# A minibinder against a TfoX/Sxy family protein

The target was a TfoX/Sxy family protein from Pseudomonadota.

Target sequence: MPRDPDAFSPGLVAALRHALDSRSDVEERQMFGCLCFMVDAKICLGVKREELLVRLPPARHDEFAEQPGVRELSPQGGMQGYFFIEPDGYARREQWEFWLGEALAYNPQARASPKRKPRAVRIDSED

Starting binder sequence: SLLALAKGPLTDAEVDELTREIVYMGLKEYYQNYPDDELSPDELSEIGRFAFMKGLEDLPLPKENRDRVAQAFIAHPDDYIAEATRRVRAEQ

Predicted complex (target, then binder):
């Protein structure tokens, strides 16, 4: 089915644009039913309808998954750290600042995939 | 693909074929919208994983087949992404 870019919440989009307007490394991409805010050329935040997309540290995935209003992007386990937050989960200022803060703090460390190359005493190397 | 309409268990070969098609269709959509993008290997891996997971979500697969396709991809994500990218670029 075709994607509908007009399905993105205008208020949520405006809030993200405002939060990120001082940065010079942000690009917006519409892909796979989402409006993604790429920071440092990596997925960081986004919008799917009324839901906020966040990319958070995979090591803390289970901690975030337990919070109310949070849904995993991939319940099968292939996209650790990616979540959609329902409006009740970001509606208050403290919630909003928490999600954006966590996503922006993780972004410099974020990588698309771990590299698995043999080396002397190592099996793989992951970011 | 007609495999997405299957009512019973897929064979391993059918799981592999459907996995390939989901990644291909997602990356084809991406490059149709952004034909001039030159993605680094890390960027391509990120976009390809996103494309697969969202494409999988859109298909009306029974849970058992959906999970098997997801696990096939998760086991070798960059191999599937690299093949799909070659297919898409060959068509450009």
């Amino acid at each position: 089915m075709p994607r509908d870019p007009d399905a993105f919440s205008p208020g949520l989009v405006a809030a993200l644009r405002h939060a990120l307007d001082s940065r010079s490394d942000v690009e917006e991409r519409q892909m796979f039913g989402c409006l993604c805010f790429m920071v440092d050329a990596k997925i960081c935040l986004g919008v799917k309808r009324e839901e906020l997309l966040v990319r958070l540290p995979p090591a803390r995935h289970d901690e975030f998954a337990e919070q109310p209003g949070v849904r995993e992007l991939s319940p099968q386990g292939g996209m650790q750290g990616y979540f959609f937050i329902e409006p009740d989960g970001y509606a208050r200022r403290e919630q909003w600042e928490f999600w954006l803060g966590e996503a922006l703090a993780y972004n410099p460390q974020a990588r698309a995939s771990p590299k698995r190359k043999p080396r002397a005493v190592r099996i793989d190397s992951e970011d | 693909s007609l495999l997405a309409l299957a009512k019973g268990p897929l064979t391993d070969a059918e799981v592999d074929e459907l996995t390939r098609e989901i990644v291909y269709m997602g990356l084809k959509e991406y490059y149709q919208n952004y034909p001039d993008d030159e993605l680094s290997p890390d960027e391509l891996s990120e976009i390809g994983r996103f494309a697969f997971m969202k494409g999988l979500e859109d298909l009306p697969l029974p849970k058992e087949n959906r999970d098997r396709v997801a696990q096939a991809f998760i086991a070798h994500p960059d191999d599937y992404i690299a093949e799909a990218t070659r297919r898409v670029r060959a068509e450009q």

All structures here were modeled, and every effect on binding is a prediction drawn from them, not a measurement.

## The second helix of the binder

E43→S was predicted to improve binding. The glutamate, on the binder's second helix, had only grazed target A41 and A112. The serine lay against target S113 and hydrogen-bonded to its backbone, which suggests that a short polar side chain fitted beside this loop better than a long, charged one. The swap was carried forward, and the variant became the best design so far.

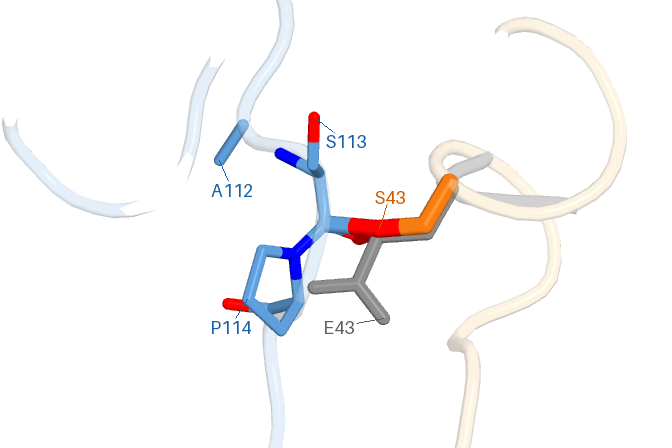
E43→S near target A112, S113 and P114, with the old binder laid onto the new pose, the old side chain gray, the new one orange and target residues blue. In every panel, a dashed line is a polar contact in that particular model; a bond that most other predictions lack is treated as absent in the text.

The next change to the binder was E46→R, and the predicted outcome was a large decline in binding. The glutamate had rested on target I43, formed a salt bridge with target R55 and hydrogen-bonded to target Y82 and S113. With arginine, no reliable placement of the binder emerged. A longer, positive side chain facing target R55 would plausibly turn attraction into repulsion. The swap was dropped.

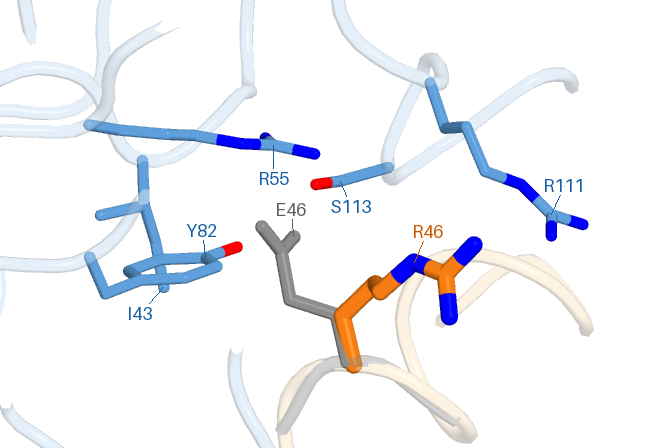
E46→R laid onto the earlier design's pose, with target I43, R55, Y82, R111 and S113.

Following E46→Q, the complex showed essentially unchanged predicted binding. Glutamine gave up the salt bridge but still lay against target R55 and kept the hydrogen bond to target Y82. The binder shifted, gaining hydrogen bonds to the target backbone through its S43 and R49, while its Y30 and F50 lost some packing. The negative charge thus seemed dispensable when length and polarity were preserved, though the shift may have compensated. Glutamate was retained.

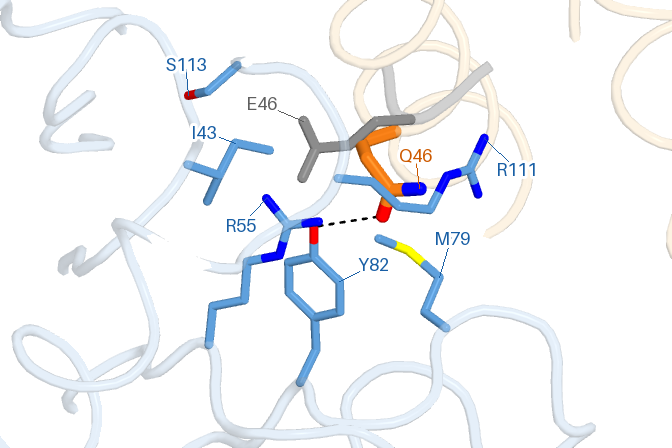
E46→Q with target I43, R55, M79, Y82, R111 and S113.

The E57→W variant was expected to bind far more weakly than the best design so far. Further along the same helix, the glutamate had formed a salt bridge with target K48. Tryptophan instead packed against target L73 and F84 and hydrogen-bonded to the L73 backbone. The pose moved, and the binder's D42, F50 and M53 each lost a contact. The new packing apparently could not repay the lost charge pair and the displacement, and the swap was discarded.

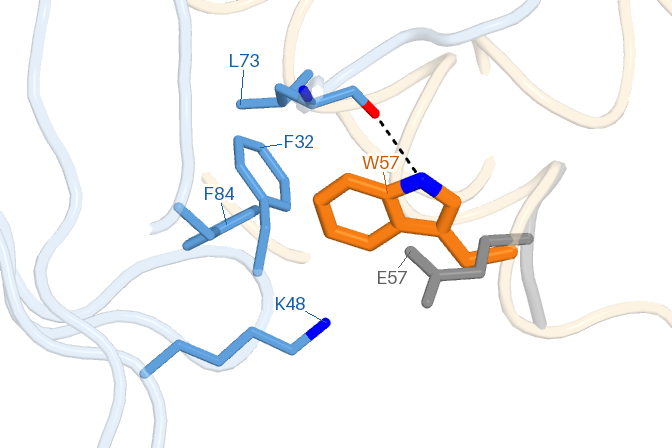
E57→W with target F32, K48, L73 and F84, the old binder laid onto the new pose.

## Contacts with the target's basic and nonpolar residues

D42→H/K54→H was predicted to weaken binding. At binder position 42, on the second helix, a salt bridge with target R111 gave way to simple packing. At position 54, the lysine had touched target F32 and sat close to the like charge of target K48. Histidine hydrogen-bonded to that lysine and also reached target L73 and F84. The lost salt bridge may have outweighed these gains, but the two effects could not be separated. Neither swap was kept.

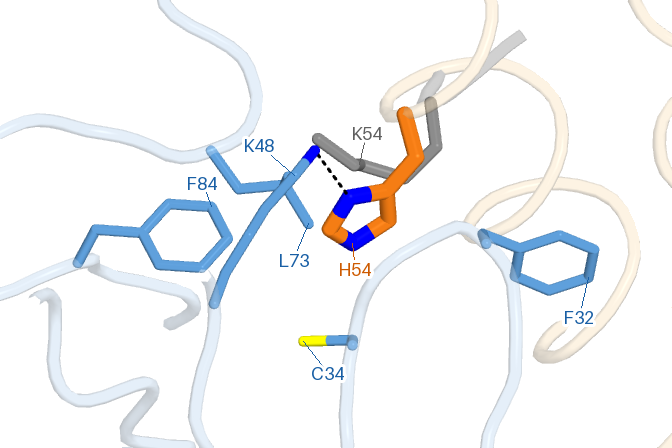
K54→H with target F32, C34, K48, L73 and F84.

The binder was then given Y30→F/I74→S, and the modeled outcome was a steep decline in binding. On the first helix, phenylalanine covered target M31 and F32 as tyrosine had. On the third, isoleucine had lain across target Q76 and G78, whereas serine scarcely reached G78. Lost nonpolar cover on this loop was the more visible cost, although the missing tyrosine hydroxyl could also have mattered. Both swaps were set aside.

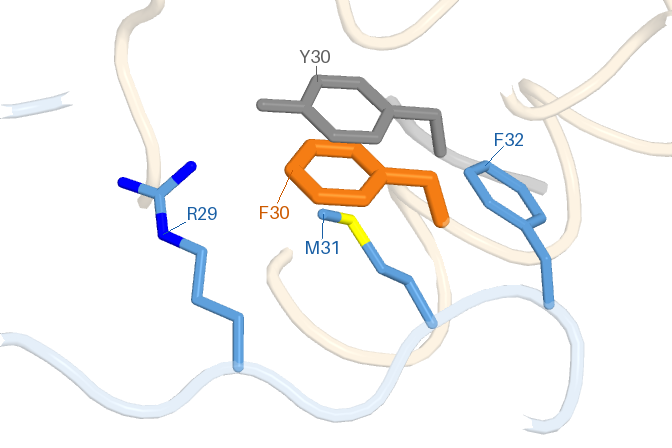
Y30→F with target R29, M31 and F32.

Following D42→K, the complex showed impaired binding in the model. Lysine still touched target R111 but could not form the aspartate's salt bridge, and binder M53 lost contact with target G78. Histidine had removed the same bridge, so both results were consistent with a preference for an acid near this arginine. Aspartate stayed.

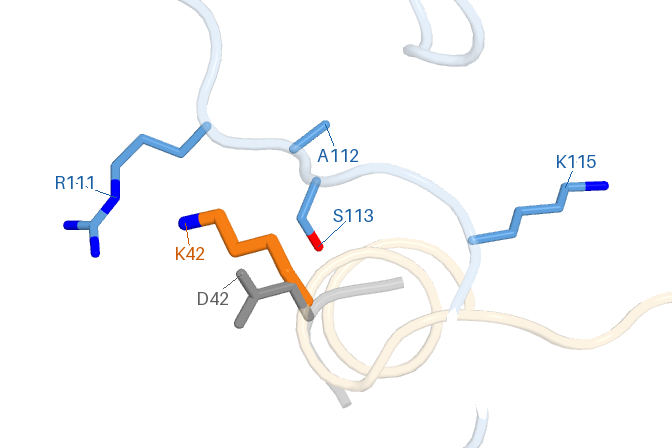
D42→K with target R111, A112, S113 and K115.

The I47→V variant was expected to bind more weakly than the best design so far. Isoleucine, on the second helix, had packed against target F32. Valine touched both target M31 and F32, and binder E46 and I74 gained contacts too. The contacts did not explain the decline, and isoleucine was retained.

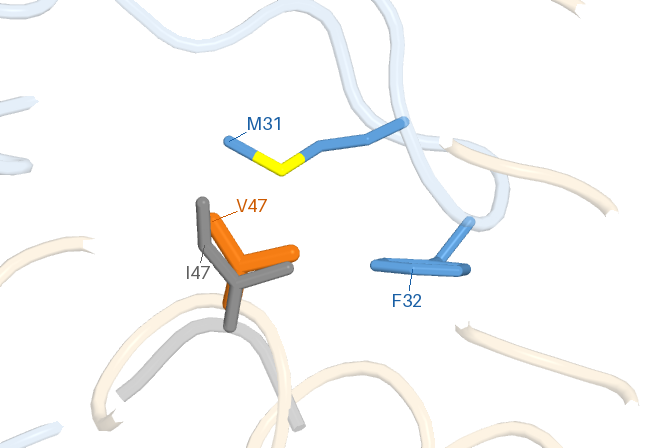
I47→V with target M31 and F32.

## Around target R29, R55 and Y82

Y34→G/E46→D was predicted to weaken binding severely. The tyrosine, in the loop after the binder's first helix, had lain against target R29 and hydrogen-bonded to the backbone of target Q30. The variant could not be placed on the target with confidence. Glycine removed the ring and probably loosened the loop, while aspartate, a carbon shorter than glutamate, may have fallen short of target R55 and Y82. Either could have been responsible, and neither was kept.

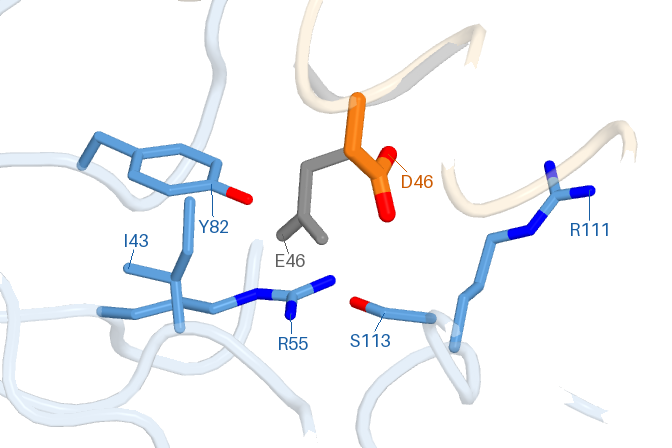
E46→D laid onto the earlier design's pose, with target I43, R55, Y82, R111 and S113.

Another change was made at binder position 46, E46→L, and the computed outcome was a large decline in binding. Leucine packed against target I43 and Y82, but the salt bridge and hydrogen bonds were gone. Binder F50 also lost target M31 and C36 while gaining L53. Since neutral glutamine had been tolerated, the likely cost was leaving the target's polar groups without a partner. The swap was dropped.

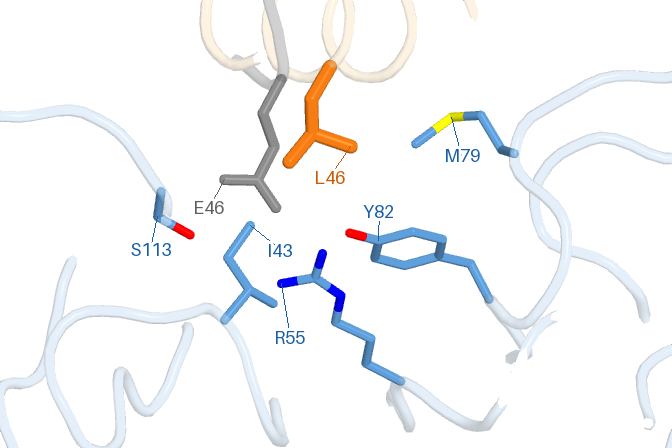
E46→L with target I43, R55, M79, Y82 and S113.

## The target loop from L73 to M79

Following R49→L/M53→H, both on the second helix, predicted binding was about the same. Leucine lay against target M79 as arginine had. Histidine kept the methionine's contacts with target L73, S74, G78 and M79 and added a hydrogen bond to S74. This loop seemed to accept different side chains as long as it stayed covered, though opposing effects could have canceled. The pair was not carried forward.

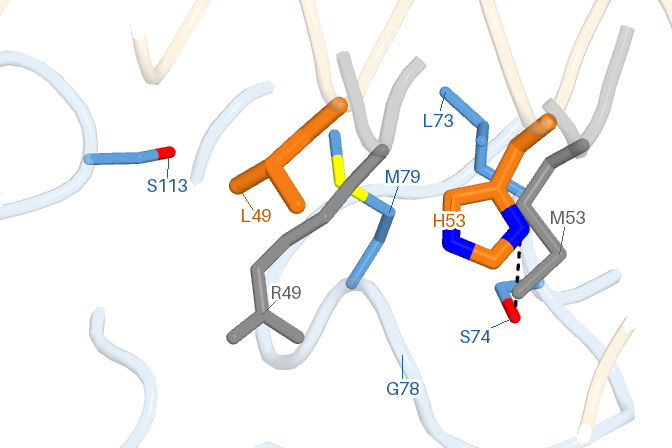
M53→H and R49→L with target L73, S74, G78, M79 and S113.

The I74→M variant was expected to bind less well than the best design so far. Isoleucine had touched target Q76 and G78, and methionine moved to target G77 and G78. A flexible, unbranched chain may have made a less settled cover for this glycine-rich stretch, although the contacts differed too little to be sure. Isoleucine remained.

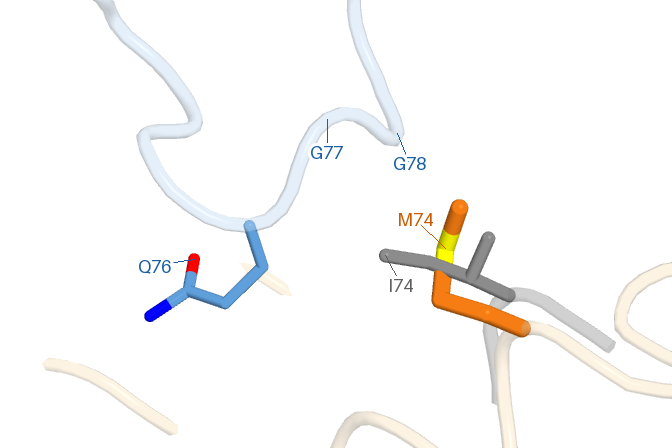
I74→M with target Q76, G77 and G78.

## Around target F32 and K48

K54→D had no clear effect on predicted binding. Aspartate kept the contact with target F32 and replaced the like-charge encounter with target K48 by a salt bridge, while binder F50 lost target C36. That packing loss, or the cost of stripping water from a carboxylate beside an aromatic ring, may have offset the better charge match. The swap was not adopted.

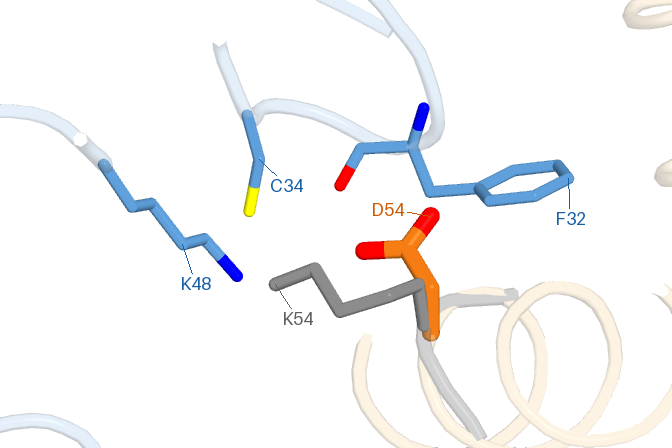
K54→D with target F32, C34 and K48.

The binder next received A51→L/L59→V, and the predicted outcome was an improvement in binding. Alanine, on the second helix, had touched only target F32, whereas leucine spanned target M31 and F32. Position 59, in a binder loop, had no lasting target contact before or after. Nearby packing rearranged, and binder D42 lost its salt bridge with target R111. Fuller cover of the nonpolar patch was a plausible reason for the gain, but neither swap was tested alone. Both were carried forward in the new best design so far.

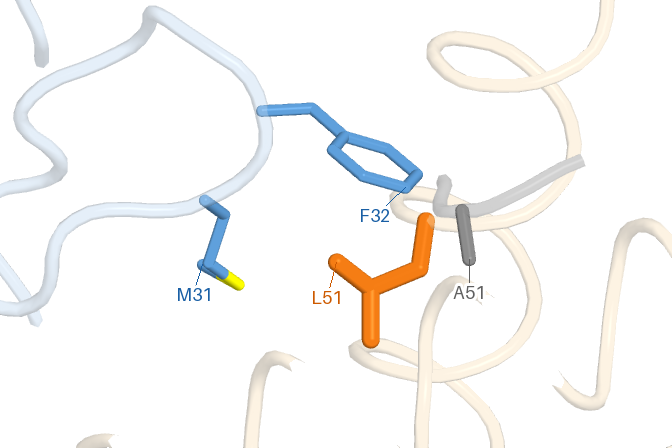
A51→L with target M31 and F32.

Following K54→A, the complex showed improved predicted binding. The lysine had by now been wedged among target F32, C34, K48 and L73, close to the positive charges of target K48 and R71. Alanine touched only F32, while binder F50, M53 and E57 gained packing on target Y82, L73 and K48, respectively. Aspartate had also removed the positive charge, without benefit in an earlier design, so being small and nonpolar probably mattered too. This variant became the best design so far.

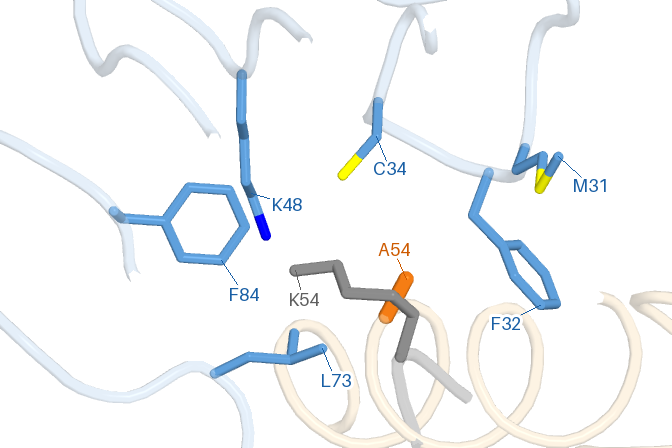
K54→A with target M31, F32, C34, K48, L73 and F84.

## Binder positions 43, 46 and 74

The S43→N/E46→G variant was expected to bind more weakly than the best design so far. Serine now only brushed target A41, and asparagine formed a hydrogen bond to that residue's backbone. Glycine, however, gave up the glutamate's packing on target I43 and its salt bridge with target R55, and it tends to destabilize helices. Those losses were the likelier cause, though the swaps were not separated. Neither was kept.

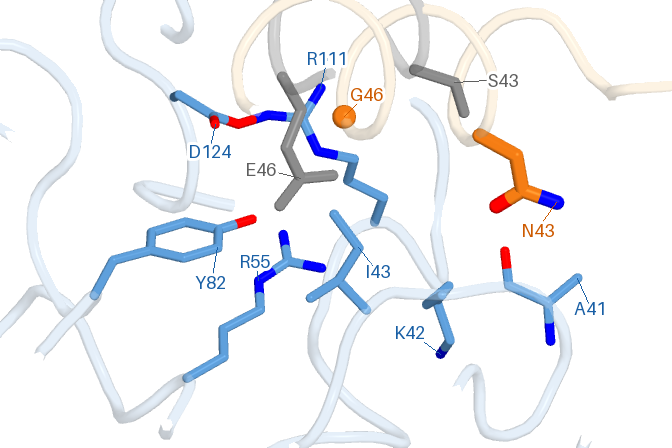
E46→G and S43→N with target A41, K42, I43, R55, Y82, R111 and D124.

E46→K was predicted to weaken binding. Lysine lost the contacts with target I43 and R55 and made only a glancing one with E126 in the target's tail. As with arginine, a positive side chain seemed ill suited to a site beside target R55. Glutamate stayed.

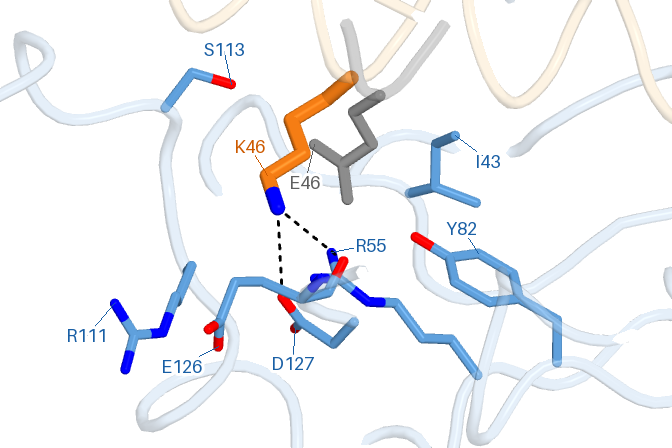
E46→K with target I43, R55, Y82, R111, S113, E126 and D127.

A further change, E38→A/I74→F, left predicted binding about where it was. Binder position 38, in a loop, made no persistent target contact with either residue. Phenylalanine covered target G78 and M79 in place of Q76 and G78, and binder Q71 lost its hydrogen bond to the Q76 backbone. The ring appeared to trade one set of contacts for another, and the pair was not adopted.

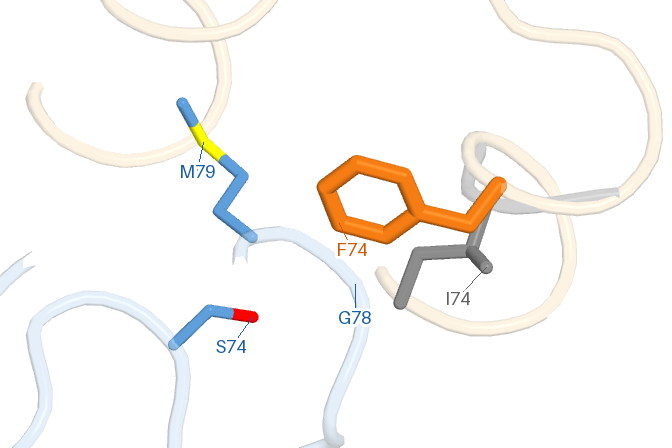
I74→F with target S74, G78 and M79, the old binder laid onto the new pose.

## The resulting interface

The best design overall carried E43→S/A51→L/K54→A/L59→V. It was predicted to bind far better than the starting design, with a confidently modeled interface.

Final binder sequence: SLLALAKGPLTDAEVDELTREIVYMGLKEYYQNYPDDELSPDSLSEIGRFLFMAGLEDVPLPKENRDRVAQAFIAHPDDYIAEATRRVRAEQ

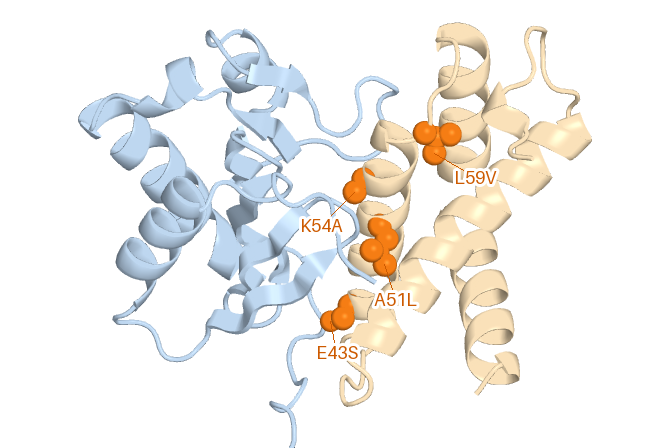
The whole final complex, with the target pale blue, the binder pale orange and side chains that differ from the start as orange spheres.

The binder's second helix carried most of the interface. At its center, F50, which was never varied, sat among target M31, C34, C36, I43, L53, L73, M79 and Y82. Around it, the predictions favored nonpolar side chains of fitting size: isoleucine over valine at binder position 47, leucine at 51 (tested only alongside L59→V) and a small alanine at 54.

The target's basic residues called for acidic or polar partners. Binder position 46 needed the length and polarity of glutamate or glutamine beside target R55. Glutamate at 57 paired with target K48 and R71. Aspartate was preferred at 42, although its salt bridge was absent from the final model, and serine outdid glutamate at 43.

At the margins, binder Y30, Y34 and D37 met target R29, while R49, M53 and I74 covered the target loop from L73 to M79. Positions 49 and 53 tolerated a joint change. Position 74 fared best with isoleucine or, in a paired swap, phenylalanine.

The predictions argued against positive or purely nonpolar side chains at binder position 46, lysine at 42 or 54, tryptophan at 57 and methionine at 74. They also disfavored the paired swaps that shortened the side chains at 34, 46 or 74. Added contacts alone were no guide to better predicted binding.